How does a protein grip a surface where acidic side chains, which prefer to stay in water, sit beside greasy leucines and exposed backbone? That is the problem posed by this site on the APSES-type helix-turn-helix domain of StuA, a cell pattern formation-associated protein from Emericella nidulans.

The target sequence: RVTATLWEDEGSLCYQVEAKGVCVARREDNGMINGTKLLNVAGMTRGRRDGILKSEKVRNVVKIGPMHLKGVWIPFDRALEFANKEKITDLLYPLFVQHISNLLYHP

The starting binder, a 116-residue nanobody: QLQLVESGGGLVQAGGSMRLSCAASGTFPPDMMGWHRQAPGKQRELVAKILSKHPKYDDSVKGRFTISRDNTKNTVYLQMNSLKVEDTAVYYCAAITVNGRIYEYWGQGTQVTVSS

Predicted complex (target, then binder):
């Protein structure tokens, strides 16, 4: 189940999926995904998660705003690689659909 | 529900300027507004959109067109400068509201004709 919300401070729509009680978002404007929340779905310890995300060459840290938007945002392809490695892609699958907005239009 | 009314189209010579306006009226203000255009025999394409204070433009109009919005009037504007014959199209105002899902609204369109 995927939903759309606004991220006014960034001027973007967000698409989000809840898995294992964790909301994981993808921003519309550049396709980045909240890697902190993605790795939380995988059940990683804080230490392992933070270590992995610190080593990402392309990342954007969000410290202010709604809880599910806070964290380390990473490129779409890196997020998909992590989801595949951790065997959680099926739990998050709508998040990785290329034309995700087509799932959300109301006629 | 939202209703969108465009104005400002017409005939202009190449190199000229024109300003389009689109007023939204209805139950709630739109979250995002923008402009699309459709030339004869072509599919409708995005020209420009604005969410909050963040404009985005198709590459074909960057540097020539400017989108802006007056939230007190729920009105979006498209300033079109350095117009080309290729800009000839029906221009449609579009608006989106988001509440878990995406709700899309369209105006009836206004003709812009650029003559050489």
């Amino acid at each position: 189940r995927v939903t759309a919300t606004l991220w006014e401070d960034e001027g973007s729509l967000c698409y989000q999926v809840e898995a294992k009680g964790v909301c994981v978002a993808r921003r519309e404007d550049n396709g980045m995904i909240n890697g902190t929340k993605l790795l939380n779905v995988a059940g990683m310890t804080r230490g392992r998660r933070d270590g992995i995300l610190k080593s990402e060459k392309v990342r954007n840290v969000v410290k202010i705003g709604p809880m599910h938007l806070k964290g380390v945002w990473i490129p779409f392809d890196r997020a998909l690689e992590f989801a595949n490695k951790e065997k959680i892609t099926d739990l998050l699958y709508p998040l990785f659909v290329q034309h995700i907005s087509n799932l959300l239009y109301h006629p | 529900q939202l209703q969108l009314v465009e104005s400002g189209g017409g005939l202009v010579q190449a190199g000229g300027s024109m300003r389009l306006s689109c007023a939204a009226s209805g139950t709630f203000p739109p979250d995002m507004m923008g402009w699309h255009r459709q030339a004869p025999g072509k599919q409708r394409e995005l020209v420009a959109k604005i969410l909050s204070k963040h404009p985005k433009y198709d590459d074909s109009v960057k540097g020539r067109f400017t989108i802006s919005r007056d939230n007190t009037k729920n009105t979006v504007y498209l300033q079109m400068n350095s117009l080309k014959v290729e800009d000839t199209a029906v221009y449609y105002c579009a608006a989106i509201t988001v509440n878990g899902r995406i709700y899309e609204y369209w105006g009836q369109g206004t003709q812009v004709t650029v003559s050489s």

Every complex here is a computed model, and every outcome a prediction rather than a measurement. Numbering runs sequentially along each chain, not by an antibody scheme. Mutations are always in the binder, whose binding loops are CDR1, CDR2 and CDR3. Each design is built on and compared with the baseline, the best design so far.

Q: What happens to complex formation with histidine in place of Asp31, isoleucine in place of Leu51 and isoleucine in place of Arg101?

A: It is predicted to be about the same, so the baseline stays. In CDR1, His31 rests against target Leu6 as the aspartate does. In CDR2, Ile51 keeps target Gly11 and Ser12 and adds Leu6, while Ile101 in CDR3 keeps target His106 and adds Leu104. The extra contacts bring no net gain.

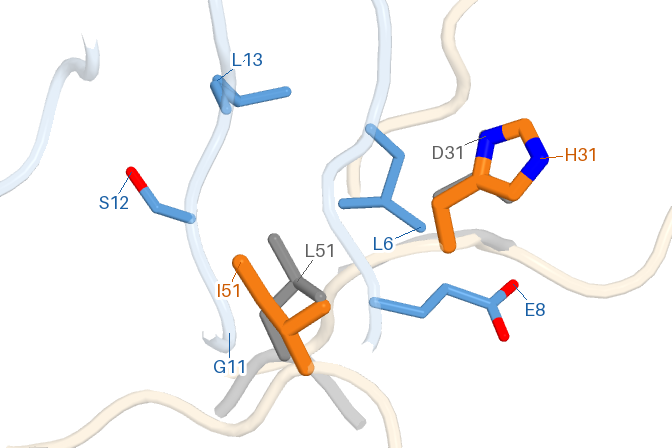
Isoleucine in place of Leu51 and histidine in place of Asp31 near target Leu6, Gly11 and Ser12, with old side chains gray, new ones orange and target residues blue. The close-ups each come from a single predicted structure, whose polar contacts are dashed; a bond that most other predictions lack is treated as absent in the text.

Q: Would asparagine in place of Tyr103 be a step backward?

A: Yes, predicted binding worsens. The CDR3 tyrosine lies against target His106, whereas the smaller asparagine finds no lasting partner. The binder shifts, bringing its Met32 and His36 to target Leu104, but its Ile102 loses both packing and a backbone hydrogen bond there.

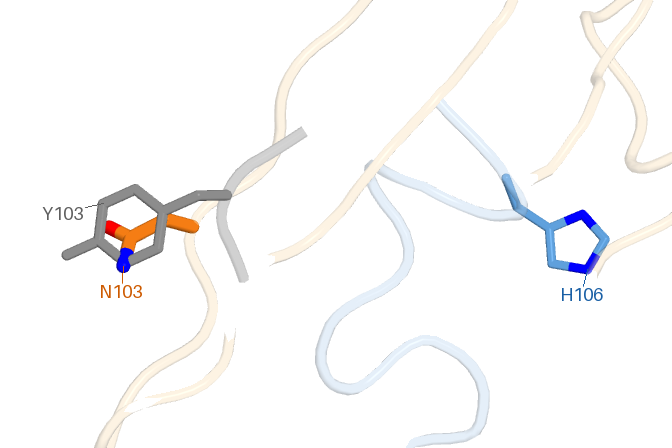
Asparagine in place of Tyr103, with target His106.

Q: With asparagine in place of His54, is binding weaker or stronger?

A: Far weaker, the prediction says. His54 in CDR2 sits against target Glu10 and Gly11, and the mutant cannot be placed reliably on the target. Asparagine can also form hydrogen bonds, so the ring's shape may be what matters.

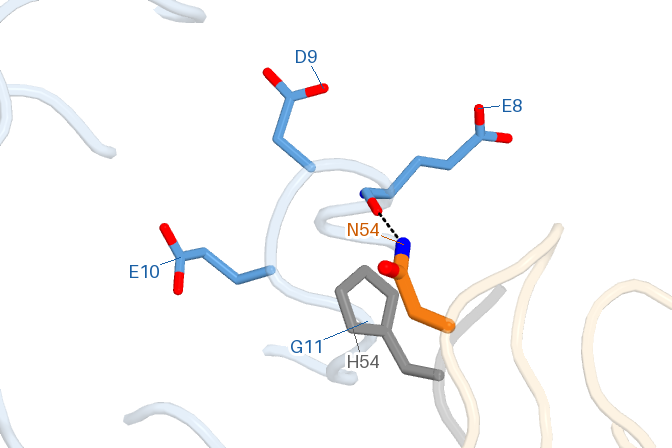
Asparagine in place of His54, with target Glu8 through Gly11.

Q: Do leucine in place of Asp31, glutamine in place of His54 and valine in place of Tyr103 bring stronger binding?

A: No, predicted binding weakens greatly. The original residues touch target Leu6, Glu10, Gly11 and His106, and without them no trustworthy arrangement emerges. All three loops change, so no one mutation takes the blame, though positions 54 and 103 have each been sensitive alone.

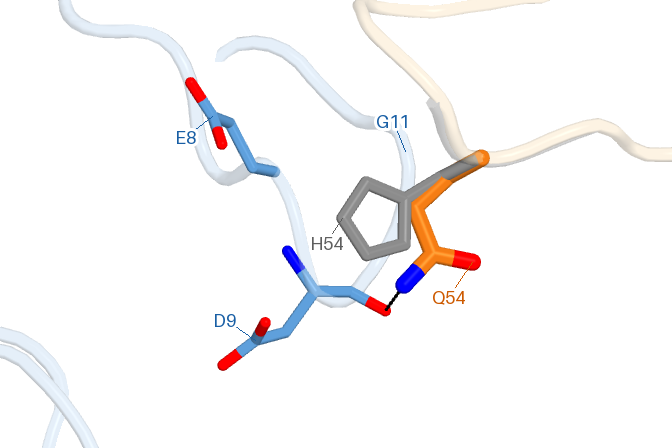
Glutamine in place of His54 near target Glu8, Asp9 and Gly11, with the old binder laid onto the new pose.

Q: What does leucine in place of Ile102 do to affinity?

A: It raises predicted affinity, and this design becomes the baseline. The CDR3 residue still nestles against target Ala4, Leu104 and Tyr105, and keeps its backbone hydrogen bonds to Leu104 and His106. It now also reaches target Ser101, while binder Leu51 picks up target Leu13. Moving the side chain's branch one carbon outward may ease the fit.

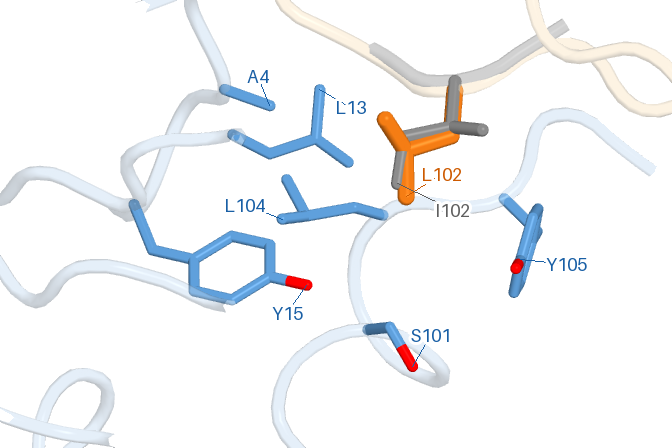
Leucine in place of Ile102, with target Ala4, Ser101, Leu104 and Tyr105.

Q: Is it favourable to combine isoleucine in place of Leu51, arginine in place of Lys56 and isoleucine in place of Arg101?

A: It is predicted to be neutral, and the baseline stays. Ile51 trades target Leu13 for Leu6. Arg56 in CDR2 keeps the lysine's salt bridge to target Asp29 and adds hydrogen bonds to the backbone of Glu10 and Gly11. Ile101 gives up a hydrogen bond to the backbone of target Tyr105 but touches His106. Gains and losses may cancel.

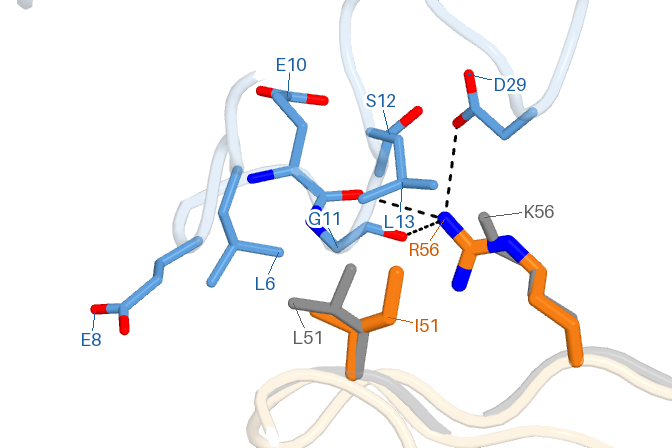
Isoleucine in place of Leu51 and arginine in place of Lys56, with target Leu6, Glu10, Gly11 and Asp29.

Q: How does complex formation respond to isoleucine in place of Arg101 alone?

A: It is predicted to be strongly disfavoured. Isoleucine cannot make the arginine's hydrogen bond to target Tyr105 and only grazes Leu104. Next door, binder Leu102 loses target Ala4, Tyr105 and its backbone bond to Leu104. The same mutation is tolerated in both earlier combinations, so its cost seems to depend on its company.

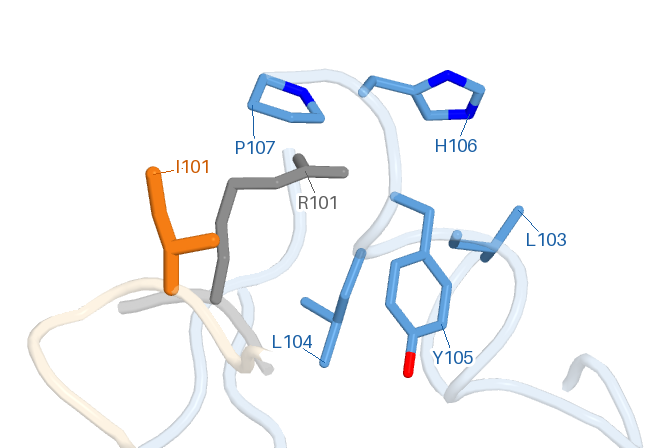
Isoleucine in place of Arg101, with target Leu104, Tyr105 and His106.

Q: Would alanine in place of Ser52 set the binder back?

A: Probably, with predicted binding appearing to worsen. This CDR2 residue only brushes target Glu8 with or without its hydroxyl, so the contacts offer no explanation.

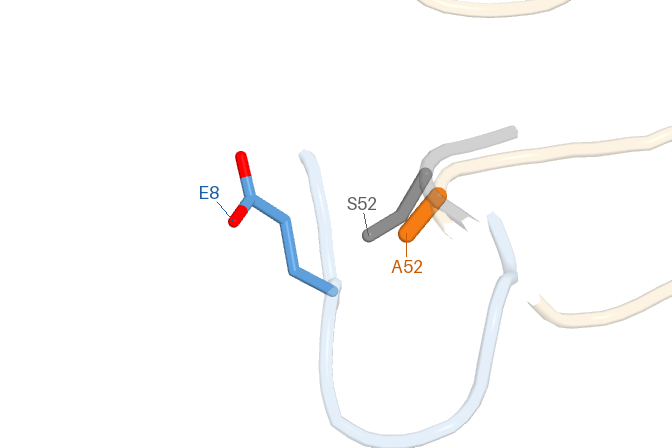
Alanine in place of Ser52, with target Glu8.

Q: Is binding weaker or stronger with asparagine in place of Leu51, tyrosine in place of His54 and valine in place of Arg101?

A: Much weaker binding is expected, and the model settles on no convincing complex. The mutations remove the leucine covering target Gly11 through Leu13, along with the side chains that hydrogen-bond to the backbone of target Asp9 and Tyr105. Their separate costs cannot be untangled.

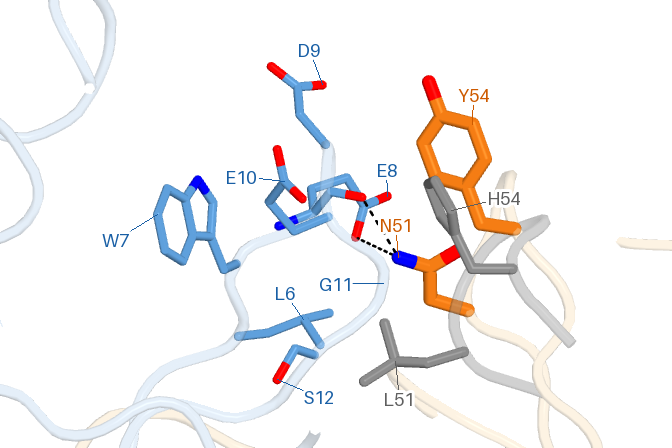
Asparagine in place of Leu51 and tyrosine in place of His54, with target Leu6 through Ser12.

Q: Does binding strengthen with serine in place of Leu51, alanine in place of Arg101 and serine in place of Tyr103?

A: No, it is predicted to weaken. Ser51 touches target Leu6 and hydrogen-bonds to Glu8, but leaves Gly11 through Leu13. Ala101 hardly reaches the target, Ser103 lets go of target His106, and binder His54 loses target Asp9 and Glu10. New polar contacts apparently fail to repay what the smaller side chains give up.

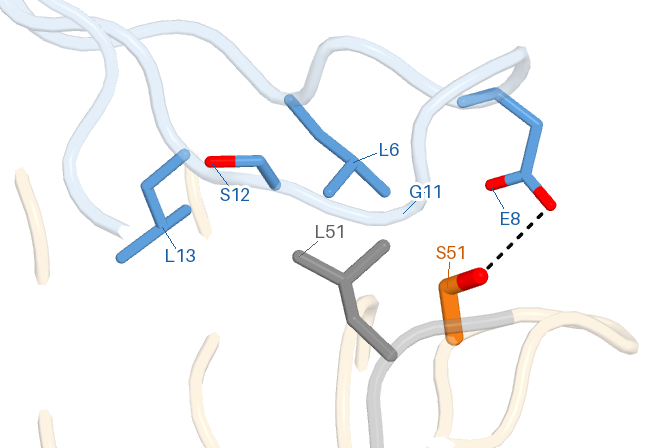
Serine in place of Leu51, with target Leu6, Glu8 and Gly11 through Leu13.

Q: How does arginine in place of Lys56, by itself, affect affinity?

A: It sharply reduces predicted affinity. Arg56 keeps the salt bridge to target Asp29 and bonds to the backbone of Glu10, but approaches the target's positively charged Arg27. The greater cost may lie in CDR3, where Gly100 and Leu102 lose target Ala4, and Arg101 loses its hydrogen bond to target Tyr105.

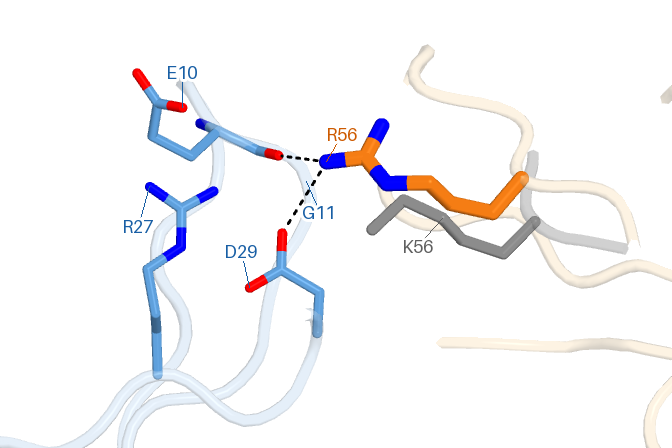
Arginine in place of Lys56, with target Glu10, Arg27 and Asp29.

Q: Is valine in place of Ile96 a favourable change?

A: No, it is computed to be highly unfavourable. Ile96 only skims target Tyr105, and valine only skims target Leu13. Yet binder Val98 comes away from target Ala4 and Thr5, and binder Gly100 loses its backbone bond to that alanine. Ile96 may therefore support the shape of CDR3.

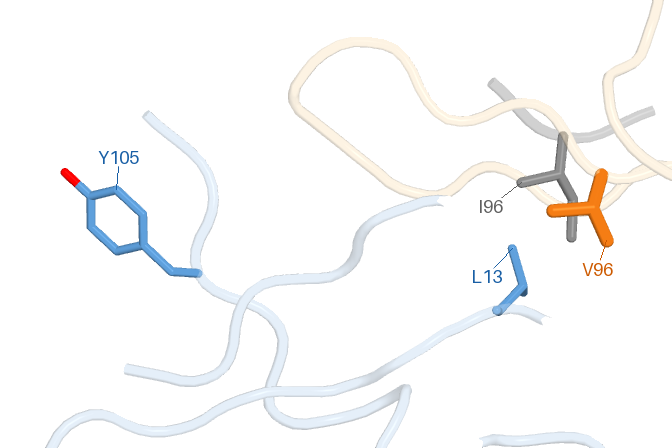
Valine in place of Ile96, with target Leu13 and Tyr105.

Q: What should isoleucine in place of Thr97 do to complex formation?

A: It is predicted to disfavour it. Neither residue holds the target steadily, so the effect is presumably indirect. Further along CDR3, Val98 loses target Leu6, Arg101 moves its hydrogen bond from target Tyr105 to His106, and Leu102 loses its backbone bond to target Leu104.

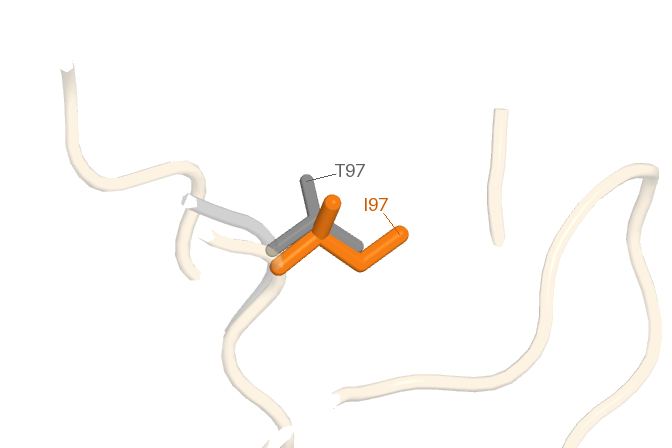
Isoleucine in place of Thr97, with no target residue near enough to draw.

Q: Would arginine in place of Met32, alanine in place of Ser52 and arginine in place of Lys56 be a step backward?

A: No, they are a predicted step forward, and all three enter the baseline. In CDR1, position 32 exchanges contact with target Leu13 for a salt bridge to Glu28, while binder Leu102 now meets that leucine. Ala52 settles against target Glu8, and Arg56 holds target Asp29 while bonding to the backbone of Glu10. Alone, Ala52 is probably harmful and Arg56 very much so. That points to Arg32 or to cooperation among the three, but no design isolates Arg32.

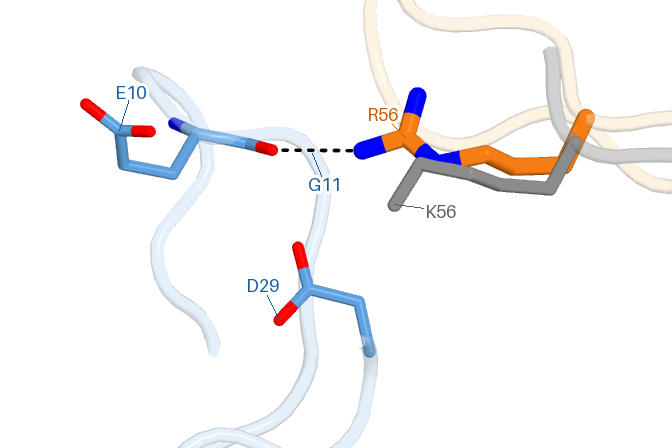
Arginine in place of Lys56, with target Glu10, Gly11 and Asp29.

Q: Would isoleucine in place of Leu102 now make binding weaker or stronger?

A: Probably neither, as the predictions are roughly equal, and leucine stays. Both residues touch target Ala4, Leu13, Leu104 and Tyr105 and make the same backbone bonds. Binder Ile96 and Val98 gain target Leu13, while binder Lys49 loses its salt bridge to target Glu28. Leucine's earlier advantage appears to depend on its surroundings.

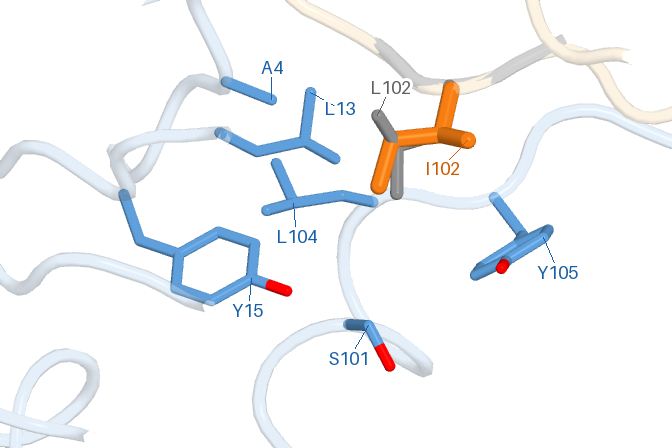
Isoleucine in place of Leu102, with target Ala4, Leu13, Leu104 and Tyr105.

Q: Does isoleucine in place of Leu51, alone, bring stronger binding?

A: Yes, slightly stronger binding is predicted, and the mutation is kept. Ile51 retains target Leu6, Gly11 and Ser12 and swaps Glu8 for Leu13, plausibly a better neighbour for a hydrocarbon side chain. Binder Val98 loses target Leu6, which may limit the gain.

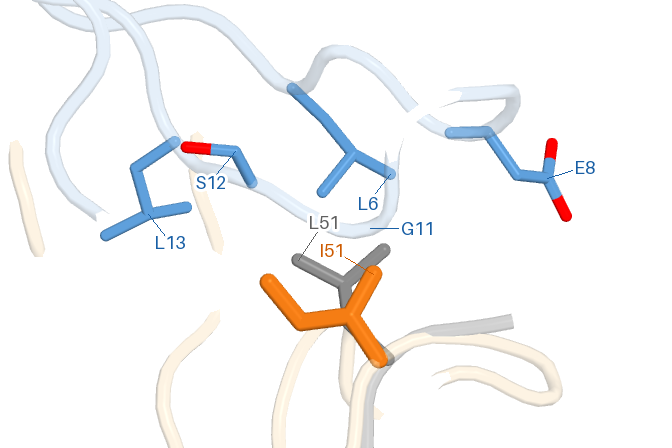
Isoleucine in place of Leu51, with target Leu6, Glu8 and Gly11 through Leu13.

That design is the best overall, carrying Arg32, Ile51, Ala52, Arg56 and Leu102. Its interface is modelled with confidence, and it is predicted to bind far better than the starting nanobody.

Its sequence: QLQLVESGGGLVQAGGSMRLSCAASGTFPPDRMGWHRQAPGKQRELVAKIIAKHPRYDDSVKGRFTISRDNTKNTVYLQMNSLKVEDTAVYYCAAITVNGRLYEYWGQGTQVTVSS

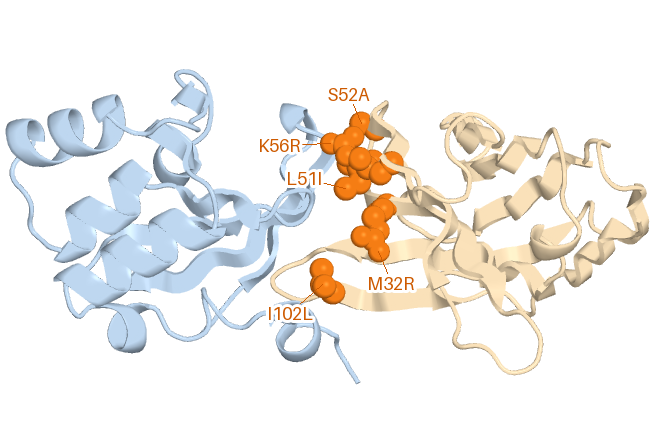
The whole final complex, with the target pale blue, the binder pale orange and the side chains that differ from the start as orange spheres.

The predictions favour a binder whose CDR3 pairs with the target's backbone, through Gly100 to target Ala4 and through position 102 to target Leu104 and His106. Position 102 suits a branched hydrophobic side chain, with leucine matching or beating isoleucine. Around it, the models prefer Arg101 for its hydrogen bond, the ring of Tyr103 against target His106, and Ile96 and Thr97 left as they are, despite their scant contact.

In CDR2, they favour a hydrophobic residue at 51, narrowly isoleucine in the final setting, and histidine at 54, since every design replacing it fares far worse. The target's acidic Glu28 and Asp29 are met by the binder's positive Arg32, Lys49 and Arg56, though Arg56 and Ala52 appear in an improvement only together with Arg32. The changes to avoid, by these predictions, are swapping large contact residues for small or polar ones and gaining a local contact at the expense of the CDR3 backbone bonds.